# Fitting an antibody to an acidic face of Group-specific protein

How does an antibody grip a surface crowded with negative charge? Carboxylates are comfortable in water, and a binder that covers them generally has to offer something in return. That was the problem posed by this site on Group-specific protein, where acidic residues lay among hydrophobic side chains along a strand, a loop and a helical stretch.

The target sequence: MKFDDQRLLGVRLGSVLVTEENQYLVIKKKDHYALLNIHNLECTHVEVQLEHLEEMLREDFQESITEIIAPEHIKIVAKNVI

The starting antibody Fv: VH: QVQLKESGPGLVAPSQSLSITCTVSGFSLTHAGVNWVRQPPGKGLEWLGMINIKGQTYYNSALKSRLSISKDNSKSQVFLKMNSLHTDDTARYYCARTQLYSFNYWGQGTTLTVSS VL: DIQMTQSPASLSASVGETVTITCRASGNLDGKLAWYQQKQGKSPQLLVYYGSYLRDGVPSRFSGSGSGTQYSLKINSLQPEDFGSYYCQHLQDNLVTFGGGTKLEIK

Co-folded model of the target and the binder:
């Protein structure tokens, strides 16, 4: 059985936006969104609606999204903890 | 929090050059373009130009021959230079951050007076 | 280059009235139009982005609408703090155009 739910394909709080060069976690700060670059931890203040984040990335960051990873498919794994 | 602040000479003689610095904080110049906009006393807003995240520059075609915009990402600074000043260049000069076709943060502006 | 005509250039209105400011372009803006308020002696402040989206913190009596070549800013039930100047702005292909502005004055 397969569900085709477009909400799982869109940008949501907690999504990871993958581009050719970067991966951004969509987070919420107090009263606005931000994009957290998961490699260098730079955080970019965002005042647009989530539905516009892909366009904002293309226009302002000059980066195209190649994949949107839903929050349900993301986990943090610690390595070499022994 | 996002902030922009312009600093410039205040008073300049005609035919001289203007240099204004926009210092930004709360965001990286690698993730947002910056625009220069001026406003003569009692008049409307006039876009001068912009510098994007890659350092490419775009200018108002009427002013292009006299304008140069540059930046230093590591210092969080954007620079406006305007040559061959006229008294008509008397205005308040603003820098503003682009987000999605709009300018969501503006500096307070700095006044330039071009007078003998 | 896209040319923009903002109207009216000036407008007198009373507190409590509803006003509409219009911006018209020589070509399709594809919704890429913003509205700004500028109070005397202050920097412009973004009200509406992408044609109709209200910036957080802007009162709901402000609304943007339009498509293609014609866009409007509507201010319902004017308040004393709404008087000032208003500008539309378009950005496309790294080029920016402002409307000529509308001065909104108390009658």

All structures here were computed, and every change in binding was a prediction drawn from them, not a measurement. HC and LC mark the binder's heavy and light chains, each numbered sequentially rather than by an antibody scheme. Each mutant was built on the best design so far and compared with it.

## 1. LC Y50->D

Introduced into the binder, LC Y50->D gave a lower predicted affinity. This CDR-L2 tyrosine had rested against H52 and E55 in the target's helix and hydrogen-bonded to E55. Aspartate lost those contacts and put a negative charge near E55, so lost packing and repulsion probably both contributed. The tyrosine stayed.

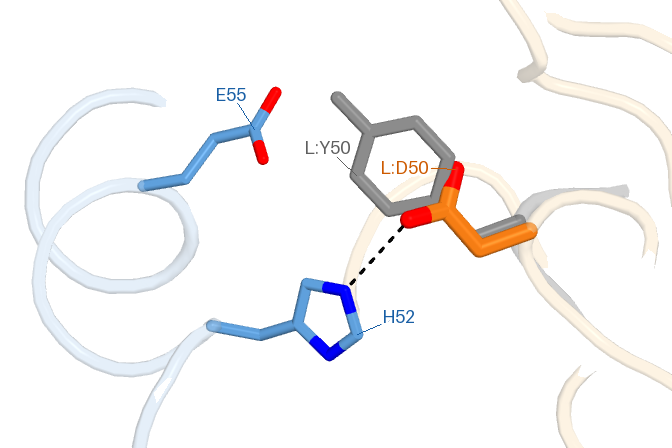
LC Y50->D beside target H52 and E55, with the old side chain in gray, the new one in orange and target residues in blue. Throughout, dashed lines are the polar contacts of just the one model drawn; the text goes by what most predictions agree on, which may be fewer bonds.

## 2. HC N52->T

The HC N52->T mutant was modelled as just as able to bind the target. Asparagine, in CDR-H2, only grazed target Q62, and threonine did the same. Exchanging small polar residues at the rim apparently mattered little, and the mutation was not kept.

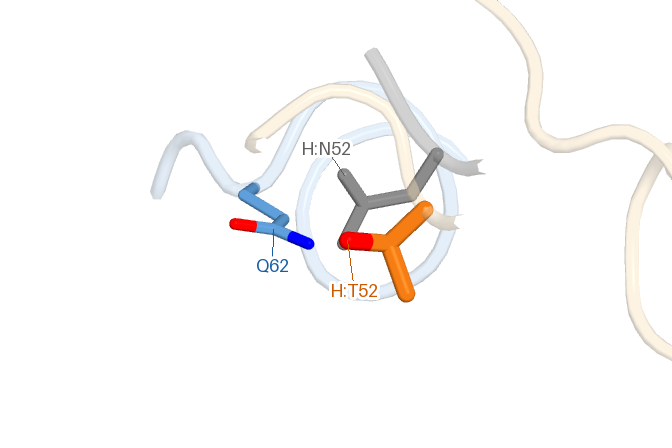
HC N52->T with target Q62.

## 3. HC Q99->E

With HC Q99->E, predicted binding improved. This CDR-H3 glutamine had packed against target V46, V48 and M56 and hydrogen-bonded to the backbone of H45 and E47. Glutamate kept that packing, added contact with E47, and bonded to the backbone of E47 and V48. HC R97 took up a hydrogen bond to the target's H45 backbone.

Why would an acid help so close to target E47? A carboxylate is a good acceptor for backbone NH groups, and the rearranged bonds may have outweighed the repulsion. This became the best design so far.

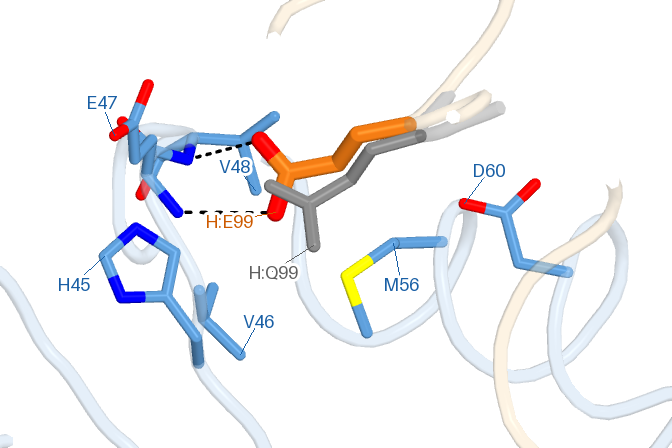
HC Q99->E among target H45, V46, E47, V48, M56 and D60.

## 4. HC K54->Y

Applied to this binder, HC K54->Y was predicted to be beneficial. The CDR-H2 lysine had leaned on target Q62 without forming a salt bridge. Tyrosine packed against both F61 and Q62 and hydrogen-bonded to the F61 backbone. Elsewhere, HC H31 gained a hydrogen bond to target E42, HC Q56 gained one to Q62, and HC R97 settled against H45.

A ring with a polar tip seemed to suit this partly aromatic edge better than an unpaired charge. The mutation was carried forward.

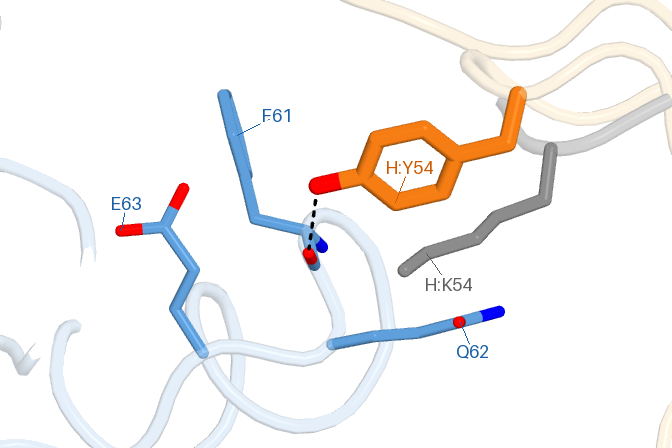
HC K54->Y near target F61, Q62 and E63.

## 5. HC N52->Q and LC Y50->K

Introduced together, HC N52->Q and LC Y50->K compromised the predicted affinity. The longer glutamine reached target Q62 with a hydrogen bond. The lysine still touched target H52 and traded tyrosine's packing and hydrogen bond at E55 for a salt bridge, while LC Y49 gained contact with H52.

However, HC H31 lost its hold on target E42 and its packing against T44. That loss may have outweighed the gains, but neither mutation could be singled out. Both were dropped.

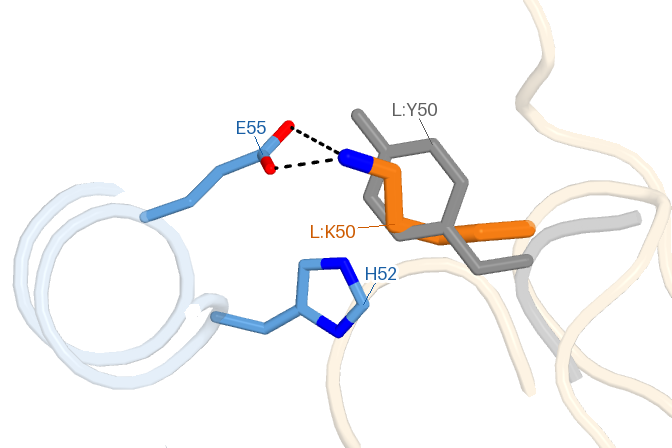
LC Y50->K beside target H52 and E55.

## 6. HC H31->Q

The HC H31->Q mutant was expected to bind about as well as the best design so far. In CDR-H1, histidine had hydrogen-bonded to target E42 and the C43 backbone, and packed against E42 and T44. Glutamine let go of E42 but kept the other contacts, suggesting that E42 alone contributed little. Histidine was retained.

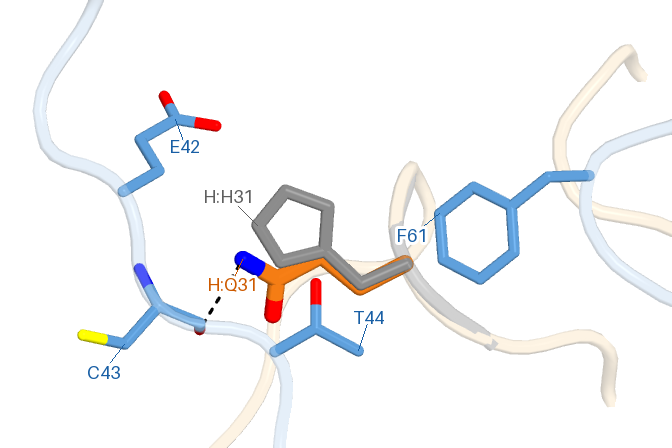
HC H31->Q with target E42, C43, T44 and F61.

## 7. HC H31->Q and HC E99->M

With HC H31->Q and HC E99->M combined, computed binding deteriorated. Glutamine again held the target's C43 backbone and T44, now with a hydrogen bond to T44 too. Methionine touched target E47 and V48 but lost glutamate's backbone bonds and its packing against V46 and M56. HC V2 and HC R97 also stopped packing against target H45.

Since the glutamine alone had been neutral in this same design, methionine was the likely cause. Removing a like charge apparently could not make up for losing a polar anchor. Neither mutation was kept.

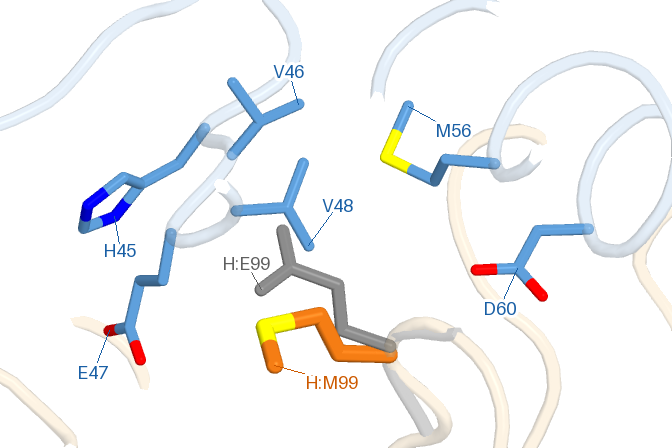
HC E99->M among target H45, V46, E47, V48, M56 and D60.

## 8. HC T98->K and HC S102->H

Applied together, HC T98->K and HC S102->H were predicted to benefit binding. Both sat in CDR-H3. Threonine had only brushed target D60, whereas lysine packed against E59 and formed salt bridges with E59 and D60. Serine had made no steady contact, and histidine merely skimmed target V48. HC L100 lost a contact with E59.

A long, positive side chain beside neighbouring acids offered a plausible explanation, although the pairing left each mutation's share unknown. Both entered the best design so far.

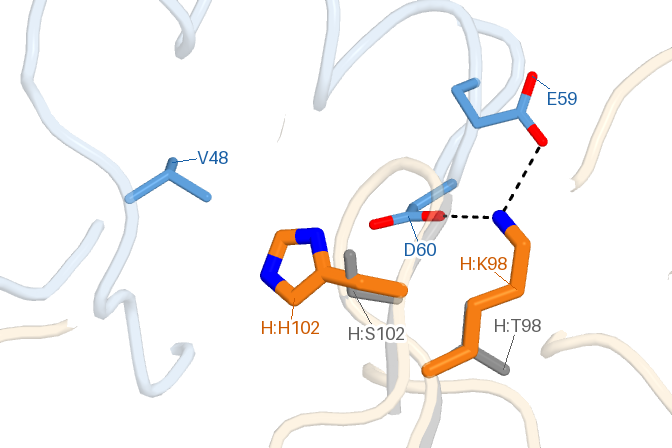
HC T98->K and HC S102->H with target V48, E59 and D60.

## 9. LC Y50->K

Introduced alone, LC Y50->K conserved the predicted affinity. Lysine again touched target H52 and replaced tyrosine's contacts at E55 with a salt bridge. LC Y49 gained packing and a hydrogen bond at H52, while HC L100 lost contact with it.

The exchange looked roughly even, so tyrosine stayed. This cast some suspicion on HC N52->Q in mutant 5, though the surrounding design had since changed.

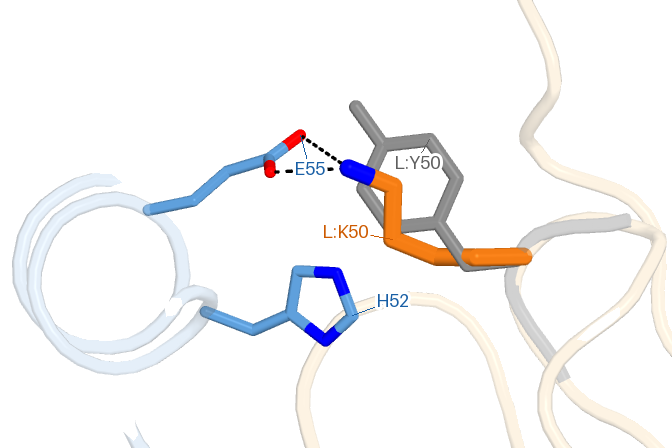
LC Y50->K with target H52 and E55.

## 10. HC I53->V

The HC I53->V mutant was modelled as equally able to bind. Isoleucine in CDR-H2 had packed against target F61, and valine, one carbon smaller, still reached it. Either branched hydrophobic residue seemed sufficient, and isoleucine remained.

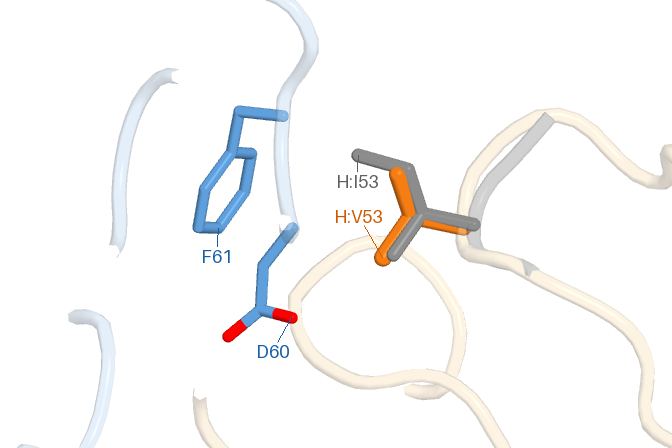
HC I53->V near target D60 and F61.

## 11. HC Y105->F

With HC Y105->F, predicted binding was essentially unchanged. The CDR-H3 tyrosine had packed against target E47 and hydrogen-bonded to it. Phenylalanine gave up that bond but lay against both E47 and H45. The hydroxyl appeared dispensable, perhaps offset by the extra packing. The mutation was not adopted.

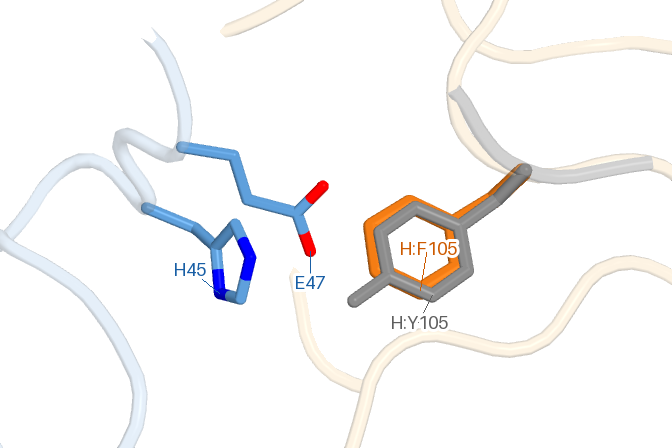
HC Y105->F beside target H45 and E47.

## 12. HC Y101->F

Applied to this binder, HC Y101->F was predicted to be neutral. This CDR-H3 ring lay against target E55 and E59 with or without its hydroxyl, and only the hydrogen bond to E55 disappeared. Such a bond may earn little when water can serve the glutamate equally well. Tyrosine was kept.

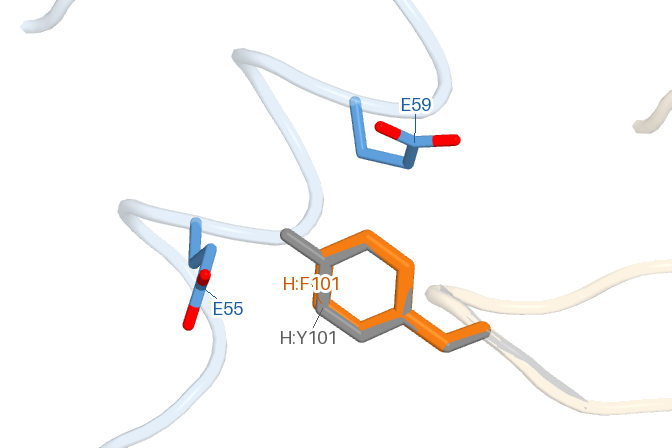
HC Y101->F beside target E55 and E59.

## 13. HC H31->Q and HC K98->F

Introduced as a pair, HC H31->Q and HC K98->F lowered the predicted affinity. Glutamine kept the target's C43 backbone and T44 but lost E42 and F61. Phenylalanine packed against target D60, with no charge to sustain the salt bridges to E59 and D60. HC L100 regained contact with target E59, and HC Y105 bonded to H45.

Because the glutamine had been tolerated in an earlier design, the missing salt bridges were the likelier cause, though this was not isolated. Both mutations were discarded.

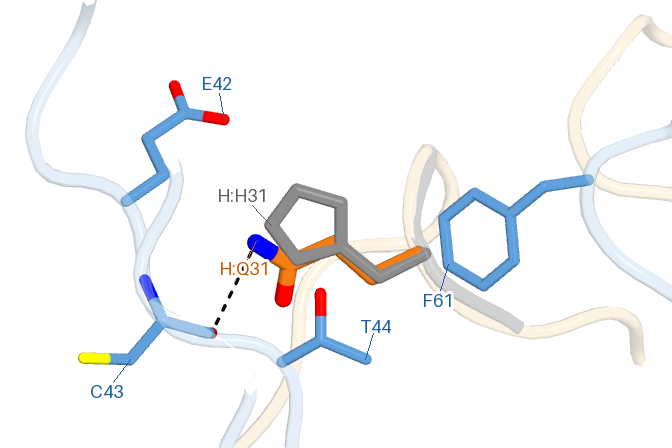
HC H31->Q with target E42, C43, T44 and F61.

## 14. LC R55->E

The LC R55->E mutant was expected to be less able to bind. The CDR-L2 arginine had formed a salt bridge with target E47, and glutamate replaced that attraction with a like charge. HC R97 also lost its packing against target H45. Unlike HC E99, this acid gained no backbone bonds, which may explain why it fared differently near the same target residue. Arginine stayed.

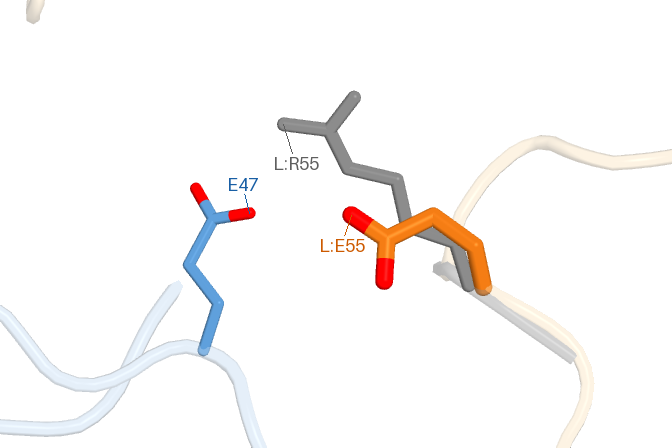
LC R55->E beside target E47.

## 15. HC N104->D and LC Y50->V

With HC N104->D and LC Y50->V, modelled binding weakened. In CDR-H3, asparagine had hardly reached target E47, whereas aspartate packed against it. Valine kept contact with target H52 but left E55 altogether. Meanwhile, HC H31 gained a hydrogen bond to target T44, and the charge of HC E99 no longer sat close to E47.

Either abandoning E55 or bringing another acid to E47 could have been responsible. Neither mutation was carried forward.

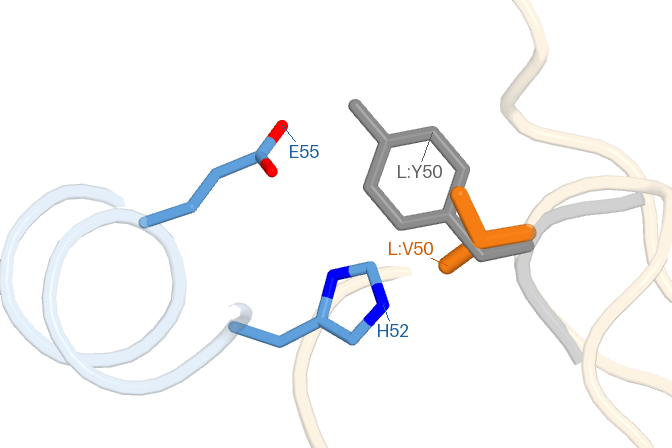
LC Y50->V with target H52 and E55.

## 16. LC D56->S

Applied to this binder, LC D56->S was predicted to make little difference. The CDR-L2 aspartate had only glanced off target D31, and serine made no lasting contact. The two acids were probably too loosely associated for removing one to help, and the design stayed as it was.

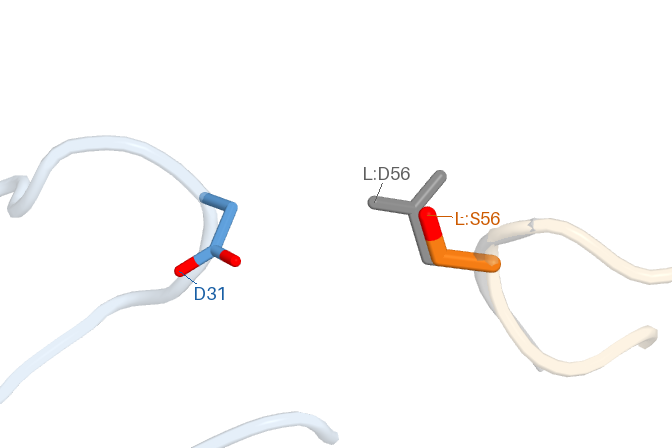
LC D56->S near target D31.

## 17. HC L100->K

Introduced into the binder, HC L100->K severely compromised the predicted affinity. This CDR-H3 leucine had nestled among target V48, H52, E55 and M56, with its backbone hydrogen-bonded to D60. The lysine mutant could not be placed reliably on the target, so its contacts were unknown. A reasonable inference was that this largely hydrophobic niche could not accommodate a charge, despite the acids around it. Leucine was retained.

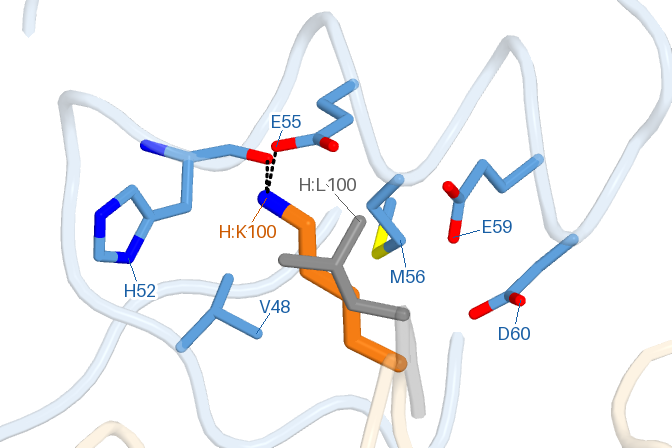
HC L100->K with target V48, H52, E55, M56, E59 and D60.

## 18. HC E99->Y

The HC E99->Y mutant was modelled as far less able to bind. Like glutamate, tyrosine packed against target V46, E47, V48 and M56, and its backbone bonds went to H45 and E47 instead of E47 and V48. HC R97 gained a salt bridge with target E47, and HC N104 a hydrogen bond to it. However, HC V2 left target H45, and HC H31 lost C43 and T44.

The bulky ring may have shifted the binder along the strand, but these contacts did not fully explain so large a drop. Glutamate stayed.

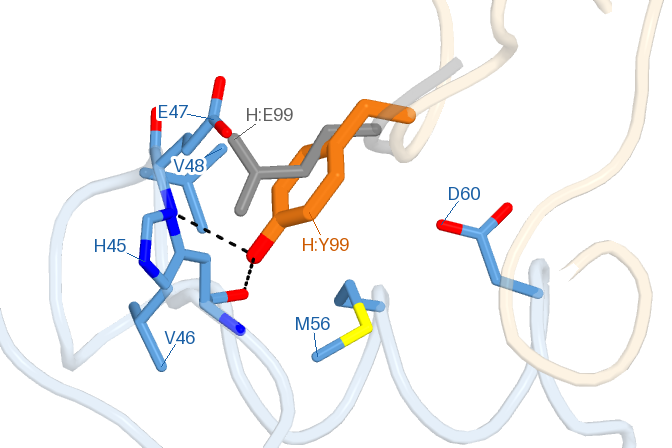
HC E99->Y among target H45, V46, E47, V48, M56 and D60.

## What this target wanted from a binder

The best design overall was mutant 8, carrying HC Q99->E, HC K54->Y, HC T98->K and HC S102->H. It had a confidently modelled interface and was predicted to bind far better than the starting antibody.

Its sequence: VH: QVQLKESGPGLVAPSQSLSITCTVSGFSLTHAGVNWVRQPPGKGLEWLGMINIYGQTYYNSALKSRLSISKDNSKSQVFLKMNSLHTDDTARYYCARKELYHFNYWGQGTTLTVSS VL: DIQMTQSPASLSASVGETVTITCRASGNLDGKLAWYQQKQGKSPQLLVYYGSYLRDGVPSRFSGSGSGTQYSLKINSLQPEDFGSYYCQHLQDNLVTFGGGTKLEIK

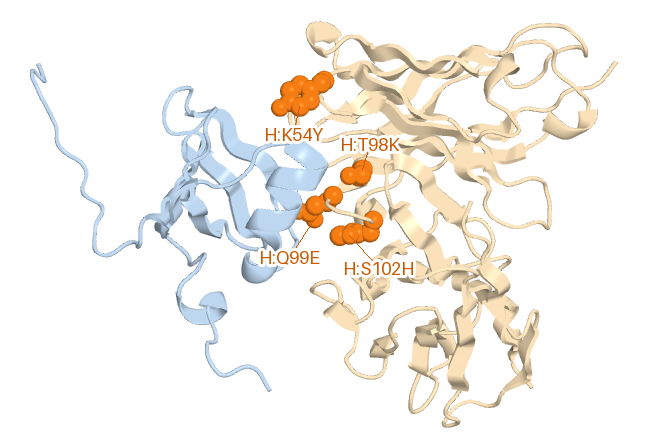
The whole final complex, with the target in pale blue, the binder in pale orange and side chains that differ from the start as orange spheres.

At the centre, the predictions favored hydrophobic leucine at HC 100, against target V48 and M56. Next door at HC 99, they favored a slender polar side chain bonded to the target's backbone, with glutamate ahead of glutamine. Positive charge was favored where it met an acid directly: LC R55 at target E47 and, on evidence from paired mutations, HC K98 at E59 and D60.

Around that centre, they favored tyrosine at HC 54 against target F61 and Q62, and either tyrosine or lysine at LC 50 to engage E55. HC 101 and HC 105 accepted rings with or without a hydroxyl, HC 53 accepted isoleucine or valine, and HC 31 accepted histidine or glutamine.

The predictions argued against acids at LC 50 and LC 55, against tyrosine and probably methionine at HC 99, and against lysine at HC 100. On this acidic surface, the value of a charge depended on the particular atoms it faced.